Scientist: Which surface does this nanobody cover on its target, a DUF7455 domain-containing protein from unclassified Caudoviricetes?

The target sequence is: MEPVVAEPEVEATEERPLSNRLNHSDRCDACGAQAFVWATMPNAKEGLRYCSHHFNKYEAKLREYAIDIVDERYKINLKASASSPD

The starting nanobody is: QVQLQESGGGLVQAGGSLRLSCAASGGDISDYTMAWFRQAPGKAREFAAGISPNGRSTDYEDSVKGRFTISRDNAKNTMYLQMNSLKPEDTAVYYCAAFVLPVSASRLREYNMNYWGKGTQVTVSS

Co-folded model of the target and the binder:
């Protein structure tokens, strides 16, 4: 499966495409493990990245403070059962 | 609401030491990324030191590295700054600050702090 193509979405919205913006180089800002969540923060130059453990722990606070959250935790289940289909 | 209160500032001769404390009340800071900032007369407030929630990640401004040690005691809801080999250029108001999310200390200065203390004056005489 190819990386997400950056193009205007013109297809009917029967399904929402899953985000695929994070990769193995994205590290949790709390612990350094692979990140699966990206949070865009107000008044910050850079977003915050979190592994599933730390995102789960801080989710309520992150959803309160972040402008936007890109959640790719679905990838964890895909790795557990099969190679990422992308 | 978390309130931060600094203590331990004062007048000290160059080469001396001070230990600053930042006690938190009104909430638990164990999950916060904490920092000390300082503001010298006529200058902008600047990052001095930062520490991650578990204390394992620290970062320092270059001019204080090796002389200052940031630490925390989460059981006491308190952060510290041990300042050794003090120089007249260390004269400033020192502020305790907190960011409510976990981040490595090296990235902390990319963000605005959520809570600030009132500051404690440190004066280092020649």
């Amino acid at each position: 499966m190819e990386p997400v193509v950056a193009e205007p979405e013109v297809e009917a919205t029967e399904e929402r495409p899953l985000s695929n913006r994070l990769n193995h180089s994205d590290r949790c800002d709390a612990c350094g493990a692979q990140a699966f969540v990206w949070a865009t923060m107000p008044n910050a130059k850079e977003g915050l990245r979190y592994c599933s453990h730390h995102f789960n722990k801080y989710e309520a606070k992150l959803r309160e403070y972040a402008i936007d959250i890109v959640d790719e935790r679905y990838k964890i289940n895909l790795k557990a059962s099969a190679s990422s289909p992308d | 609401q978390v309130q931060l209160q600094e203590s331990g500032g004062g007048l000290v001769q160059a080469g001396g030491s001070l230990r600053l404390s930042c006690a938190a009340s009104g909430g638990d800071i164990s999950d916060y990324t904490m920092a000390w900032f300082r503001q010298a007369p006529g200058k902008a407030r600047e990052f001095a030191a930062g520490i991650s929630p578990n204390g394992r990640s620290t970062d320092y401004e270059d001019s204080v590295k090796g002389r200052f040690t940031i630490s925390r005691d989460n059981a006491k809801n308190t952060m510290y700054l041990q300042m050794n080999s003090l120089k007249p250029e260390d004269t400033a108001v020192y502020y305790c600050a907190a960011f409510v999310l976990p981040v490595s200390a090296s990235r902390l200065r990319e963000y605005n702090m959520n809570y600030w203390g009132k500051g404690t004056q440190v004066t280092v005489s020649s």

Colleague: It covers a patch where the target's helical Y58, K61, L62 and Y65 meet strand residues L48 and Y50, along with loop residues such as D29, M41 and E46. The binder's CDR3 loop makes most of the contact, with help from CDR1. Numbering is sequential along each chain, not an antibody scheme. All structures and outcomes here are computed predictions, untested by experiment.

Scientist: What does L101F do?

Colleague: Binder L101, in CDR3, rests against target M41, L48, K61 and L62. The mutant is predicted to bind much more tightly and becomes the working design. Phenylalanine keeps those contacts and adds target Y58 and Y65, so the larger ring probably fills this hydrophobic pocket better. A backbone hydrogen bond between binder S104 and target D29 is lost.

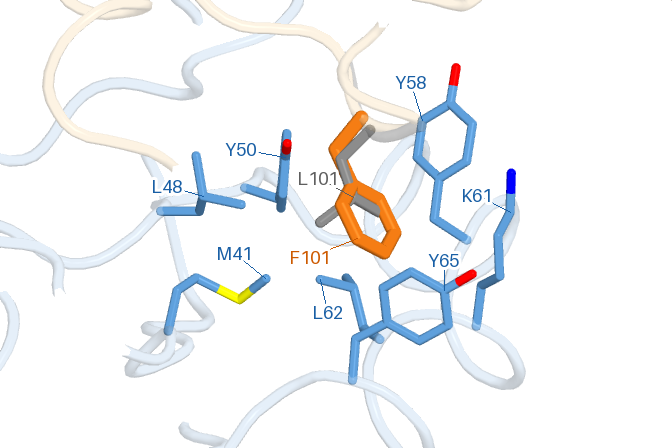
L101F among target M41, L48, Y58 and Y65, with the old side chain gray, the new one orange and target residues blue. The close-ups each come from a single predicted structure, whose polar contacts are dashed; the description keeps to bonds found in a majority of the models.

Scientist: And F101V+V103E+R107V?

Colleague: Binder F101 occupies that pocket. Further along CDR3, V103 touches target D29 and L48, and R107 forms a salt bridge with D29. The combination is computed to be highly unfavorable, with no reliable binding pose. A smaller pocket residue, an acid near D29 and the missing positive charge could each contribute.

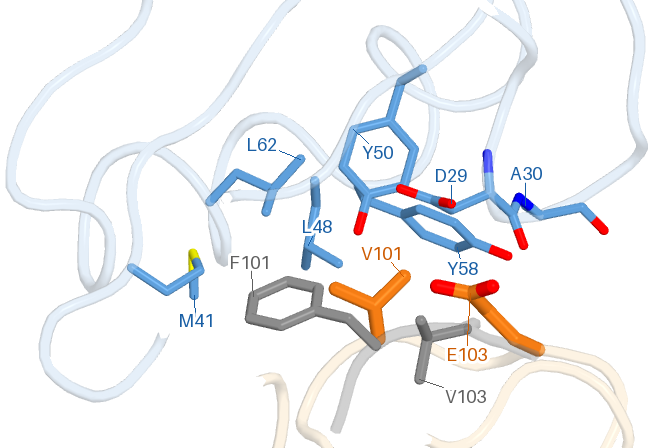
F101V and V103E with target D29, M41, L48 and Y58.

Scientist: How about D31F+P102G+N112F?

Colleague: In CDR1, D31 pairs with target K57 and touches Y58. In CDR3, P102 lies against target A30 and Y58, while N112 grazes target P42 and N43. This mutant is predicted to bind more weakly. Binder F31 and G102 make backbone hydrogen bonds and F112 makes little contact, which perhaps cannot repay the lost salt bridge and proline's rigidity.

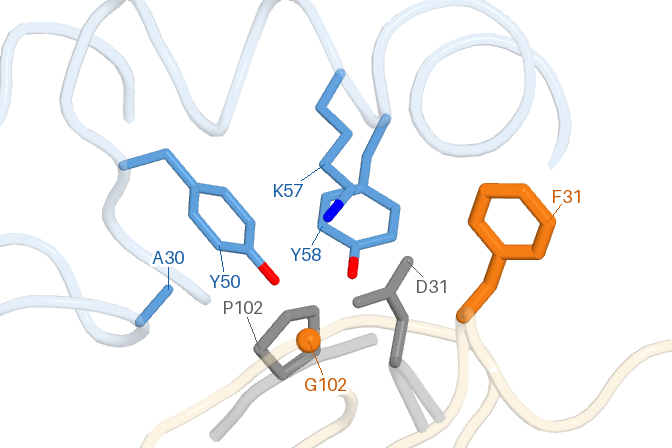
P102G and D31F with target A30, Y50, K57 and Y58.

Scientist: What happens with D31Y+R107Y?

Colleague: Binder D31 and R107 form salt bridges with target K57 and D29, respectively. Binding is predicted to be much weaker, and no dependable pose emerges. Neutral tyrosines cannot replace either charge pair, which may be the reason.

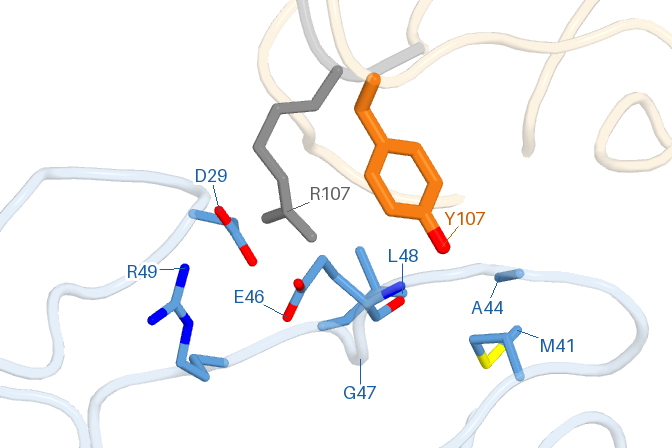
R107Y laid onto the working design's pose, near target D29, G47 and R49.

Scientist: What about F99I+F101M?

Colleague: Binder F99, in CDR3, leans on target L48, which F101 also touches. These swaps are computed to be unfavorable. The pose shifts, I99 only brushes L48, and M101 lacks the contacts with target M41 and Y65. The aromatic rings may seat the loop better.

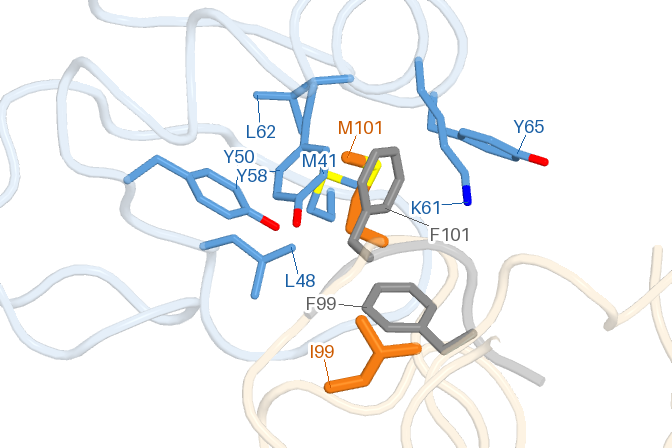
F101M and F99I with target M41, L48, Y58 and Y65.

Scientist: And V103R+E110D?

Colleague: In CDR3, V103 touches target D29 and L48, and E110 touches target E46. The mutant is predicted to bind far more weakly. Binder D110 now meets target K45. Binder R103 pairs with target D29, while binder R107 leaves D29 for E46, so the arginines may be competing for one acid.

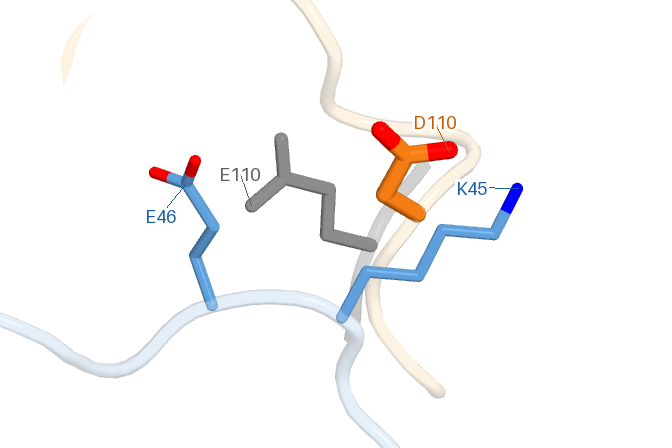
E110D with target K45 and E46.

Scientist: How does F101L+E110G fare?

Colleague: Binder F101 spans the pocket and E110 sits against target E46. Replacing both is computed to be very unfavorable. Leucine misses target L48, Y58 and Y65, and glycine hardly reaches the target. An underfilled pocket is a plausible cause, though glycine may also loosen the loop.

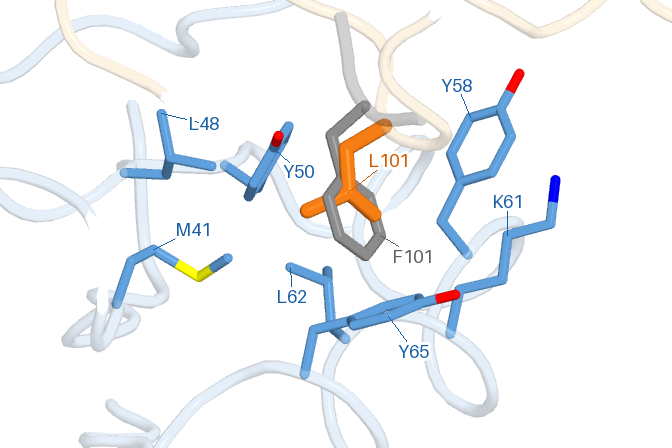
F101L with target M41, L48, Y58, L62 and Y65.

Scientist: What about F101L+V103I+E110D?

Colleague: That alters the same pocket and E46 contacts, plus binder V103 beside target D29 and L48. Much weaker binding is predicted. Binder I103 keeps valine's partners, but L101 touches only target K61 and L62, and D110 makes only glancing contact. Poor pocket filling again seems likely, although it is not isolated.

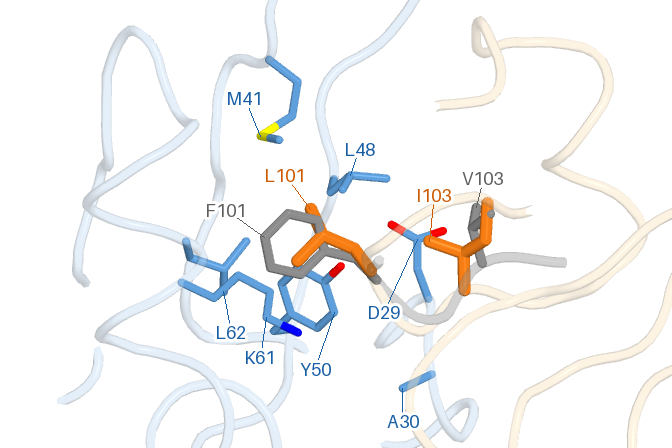
F101L and V103I with target D29, L48, K61 and L62.

Scientist: And D31L+V100Y+F101Y?

Colleague: Binder D31 pairs with target K57, while V100, next to the pocket residue F101, touches target K61 and Y65. The set is computed to be strongly unfavorable, and the binder cannot be placed with confidence. Lost charge pairing, added bulk or a hydroxyl in the pocket could be responsible.

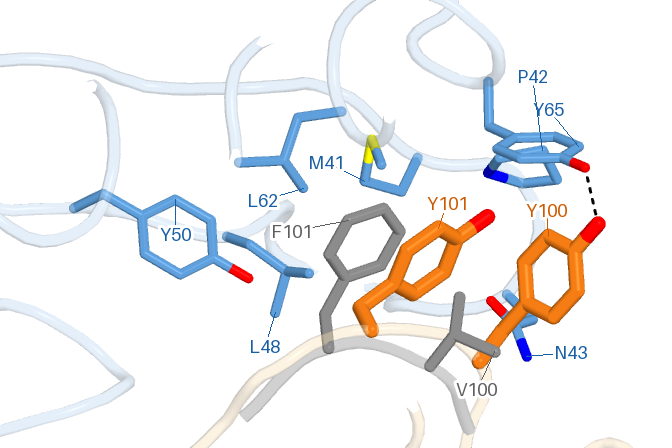
F101Y and V100Y with target M41, L48, L62 and Y65.

Scientist: What does N112R do alone?

Colleague: Binder N112 only skims target P42 and N43. Predicted binding is essentially unchanged, so the working design stays. Arginine just brushes N43, apparently finding no partner for its charge.

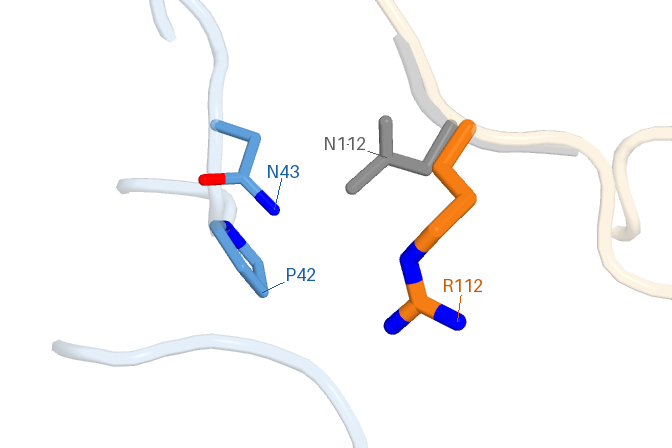
N112R with target P42 and N43.

Scientist: How about Y32S+F101D+P102K?

Colleague: Binder Y32, in CDR1, grazes target K61, F101 fills the pocket, and P102 touches target A30 and Y58. This mutant is predicted to bind much more weakly, without a trustworthy pose. Burying aspartate among hydrophobic side chains is probably costly, though the other swaps may matter too.

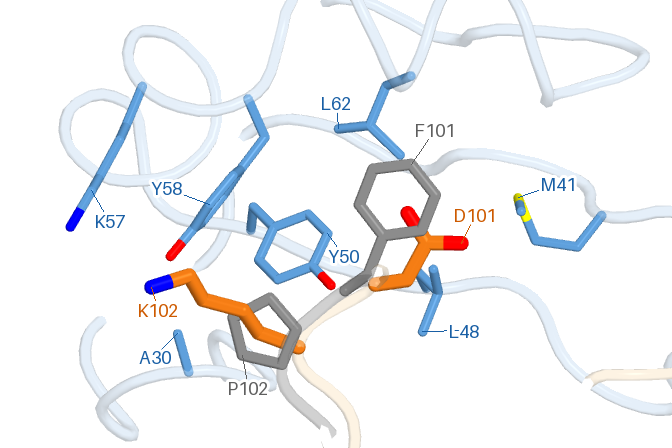
F101D and P102K laid onto the working design's pose, near target A30, M41, L48 and Y58.

Scientist: And F101M+P102W?

Colleague: Binder F101 reaches across the pocket, and P102 bonds through its backbone to target Y50 while touching A30 and Y58. The pair is computed to be highly unfavorable. Tryptophan adds hydrogen bonds with target A30 and Y58, but methionine loses target K61 and Y65. The new bonds may not offset poorer pocket filling or the strain of fitting tryptophan.

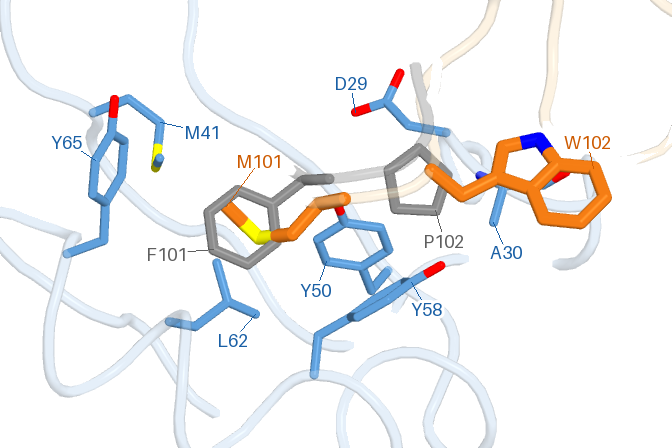
F101M and P102W with target A30, M41, Y58 and Y65.

Scientist: What happens with V100E+V103I+N112H?

Colleague: Binder V100 touches target K61 and Y65, V103 touches target D29 and L48, and N112 is scarcely engaged. The mutant is predicted to bind more tightly, so all three swaps enter the working design. Binder H112 gains a backbone hydrogen bond to target N43 and contact with A44. Binder E100 keeps the backbone bond to target K61, I103 makes only light contact, and S104 regains its bond to target D29. Better backbone pairing may help, but no single swap can take the credit.

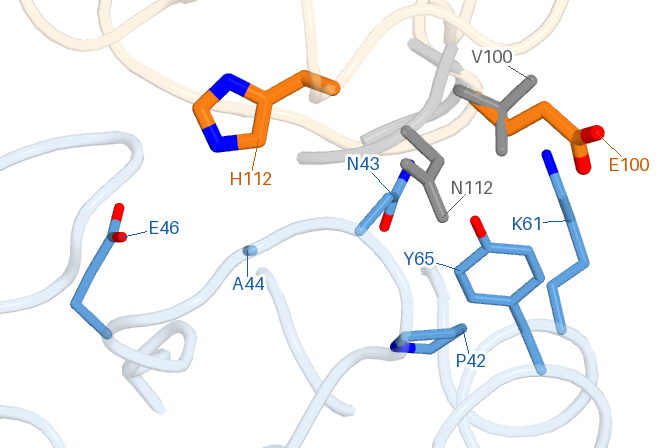
N112H and V100E with target N43, A44, K61 and Y65.

Scientist: What about P102S+R107K?

Colleague: Binder P102 now lies against target A30, Y50, H54 and Y58, and R107 pairs with target D29 but sits near the target's positive R49. These swaps are computed to be favorable, and both are carried forward. Serine retains the backbone bond to Y50 and contact with Y58, while lysine keeps the salt bridge without crowding R49. Binder F101 also regains target L48. Less repulsion or a better-settled loop could explain the gain.

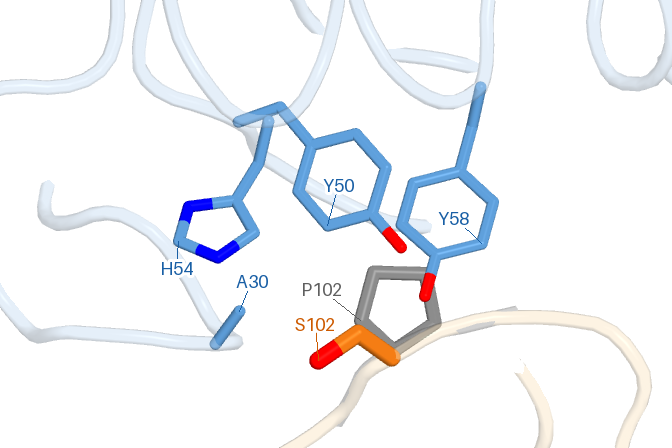
P102S with target A30, Y50, H54 and Y58.

Scientist: And F99Y?

Colleague: In this working design, binder F99 only brushes target N43 and L48. The mutant is predicted to bind far more weakly. Tyrosine also makes little contact. Binder H112 loses a hydrogen bond to target E46, but binder E100 gains one to target Y65, so the contacts do not explain so large a drop.

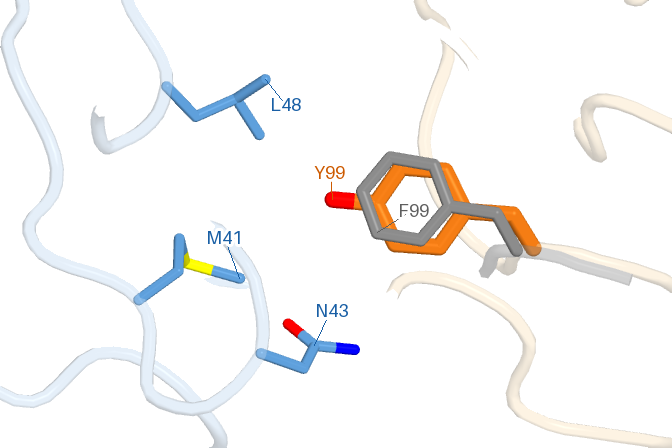
F99Y with target M41, N43 and L48.

Scientist: How does F99N+S102T+I103V fare?

Colleague: Binder F99 is lightly engaged, S102 meets target Y50 and Y58, and I103 rests on target D29. Together the swaps are computed to be very unfavorable, leaving the pose uncertain. Valine at 103 is tolerated in earlier designs, so suspicion falls more on losing the ring at 99 or adding a branch at 102.

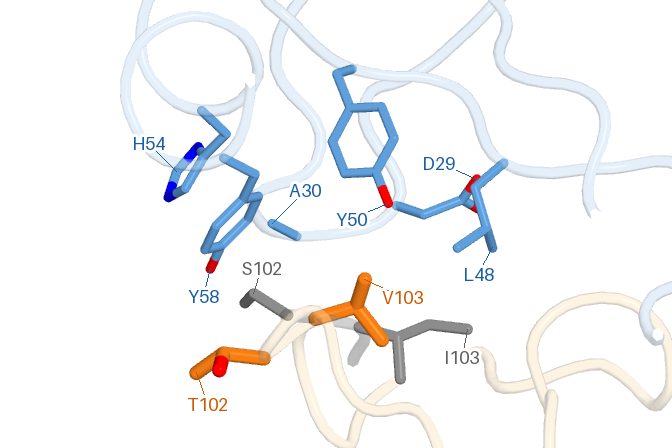
S102T and I103V with target D29, Y50 and Y58.

Scientist: What about I103N+S104W?

Colleague: Both binder residues meet target D29, I103 by packing and S104 backbone to backbone. The prediction is much weaker binding, with no convincing pose. A polar residue at 103 or a bulky one at 104 may disrupt this close approach.

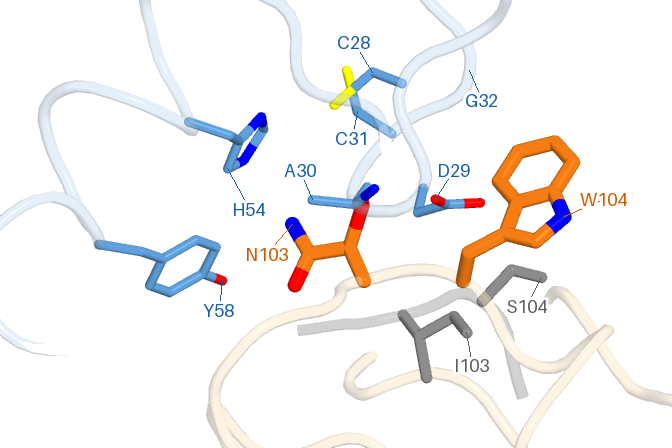
S104W and I103N with target C28, D29 and A30.

Scientist: What does F101Y do alone?

Colleague: Binder F101 touches target M41, L48, Y58, K61, L62 and Y65. Adding the hydroxyl is computed to be strongly unfavorable. Tyrosine keeps the same neighbors, though binder H112 loses its bond to target E46. The likely cost is burying a polar group without a hydrogen-bond partner.

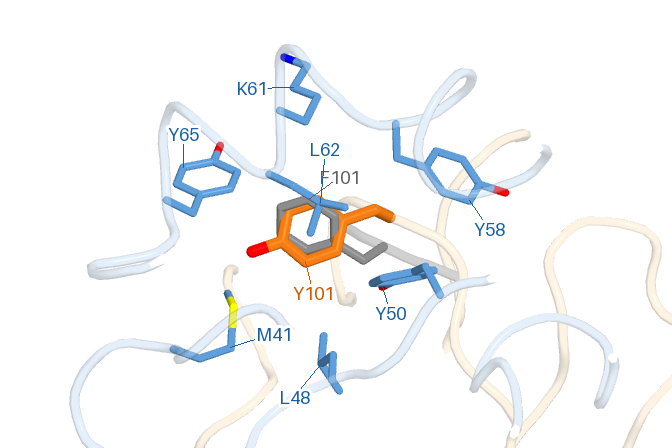
F101Y with target M41, L48, Y58, L62 and Y65.

Scientist: And F101Q?

Colleague: This replaces the same ring in the same pocket. The mutant is predicted to bind much more weakly and has no reliable pose. A flexible, polar amide is probably a poor match for that hydrophobic lining.

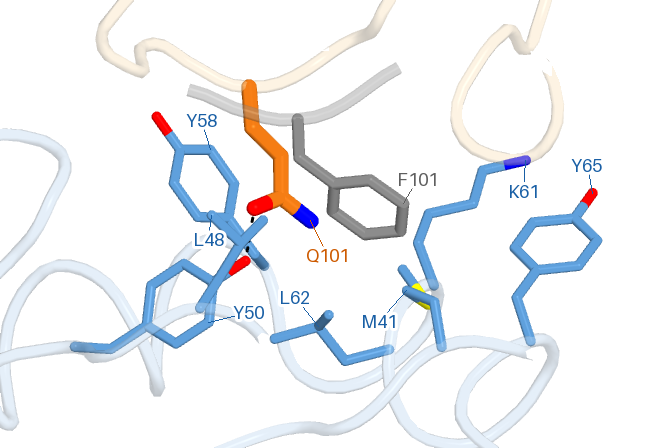
F101Q with target M41, L48, Y58, L62 and Y65.

Scientist: Which design comes out best overall?

Colleague: The one carrying V100E+L101F+P102S+V103I+R107K+N112H, which is predicted to bind much more tightly than the start, with a confidently modelled interface.

Its sequence is: QVQLQESGGGLVQAGGSLRLSCAASGGDISDYTMAWFRQAPGKAREFAAGISPNGRSTDYEDSVKGRFTISRDNAKNTMYLQMNSLKPEDTAVYYCAAFEFSISASKLREYHMNYWGKGTQVTVSS

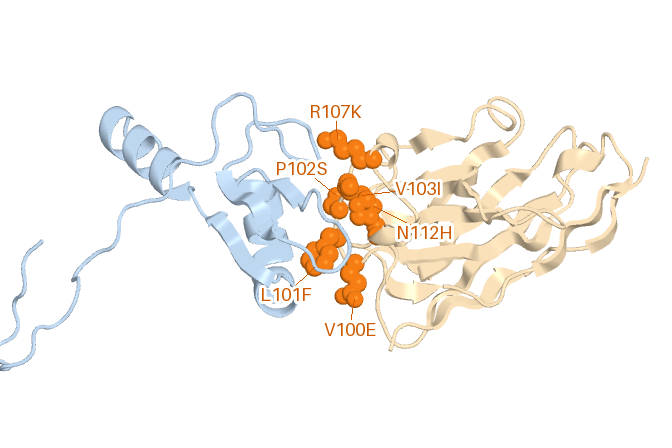
The whole final complex, with the target pale blue, the binder pale orange and side chains that differ from the start as orange spheres.

Scientist: So what does this target want from a binder?

Colleague: Above all, the predictions favor phenylalanine at binder position 101, in the pocket lined by target M41, L48, Y58, K61, L62 and Y65. Around it, they favor an acid at 31 for target K57 and a positive residue at 107 for target D29. Backbone hydrogen bonds from binder positions 100, 102, 104 and 112 hold CDR3 against target K61, Y50, D29 and N43, while binder Y111 covers target A44 and E46. Binder E100, S102, I103, K107 and H112 are supported only in combinations.

The predictions argue against smaller or more polar residues at 101, even tyrosine, and against replacing F99, despite its light contact. With less certainty, since those swaps come in groups, they also disfavor charged or polar residues at 103, tryptophan at 102 or 104, and giving up either salt bridge.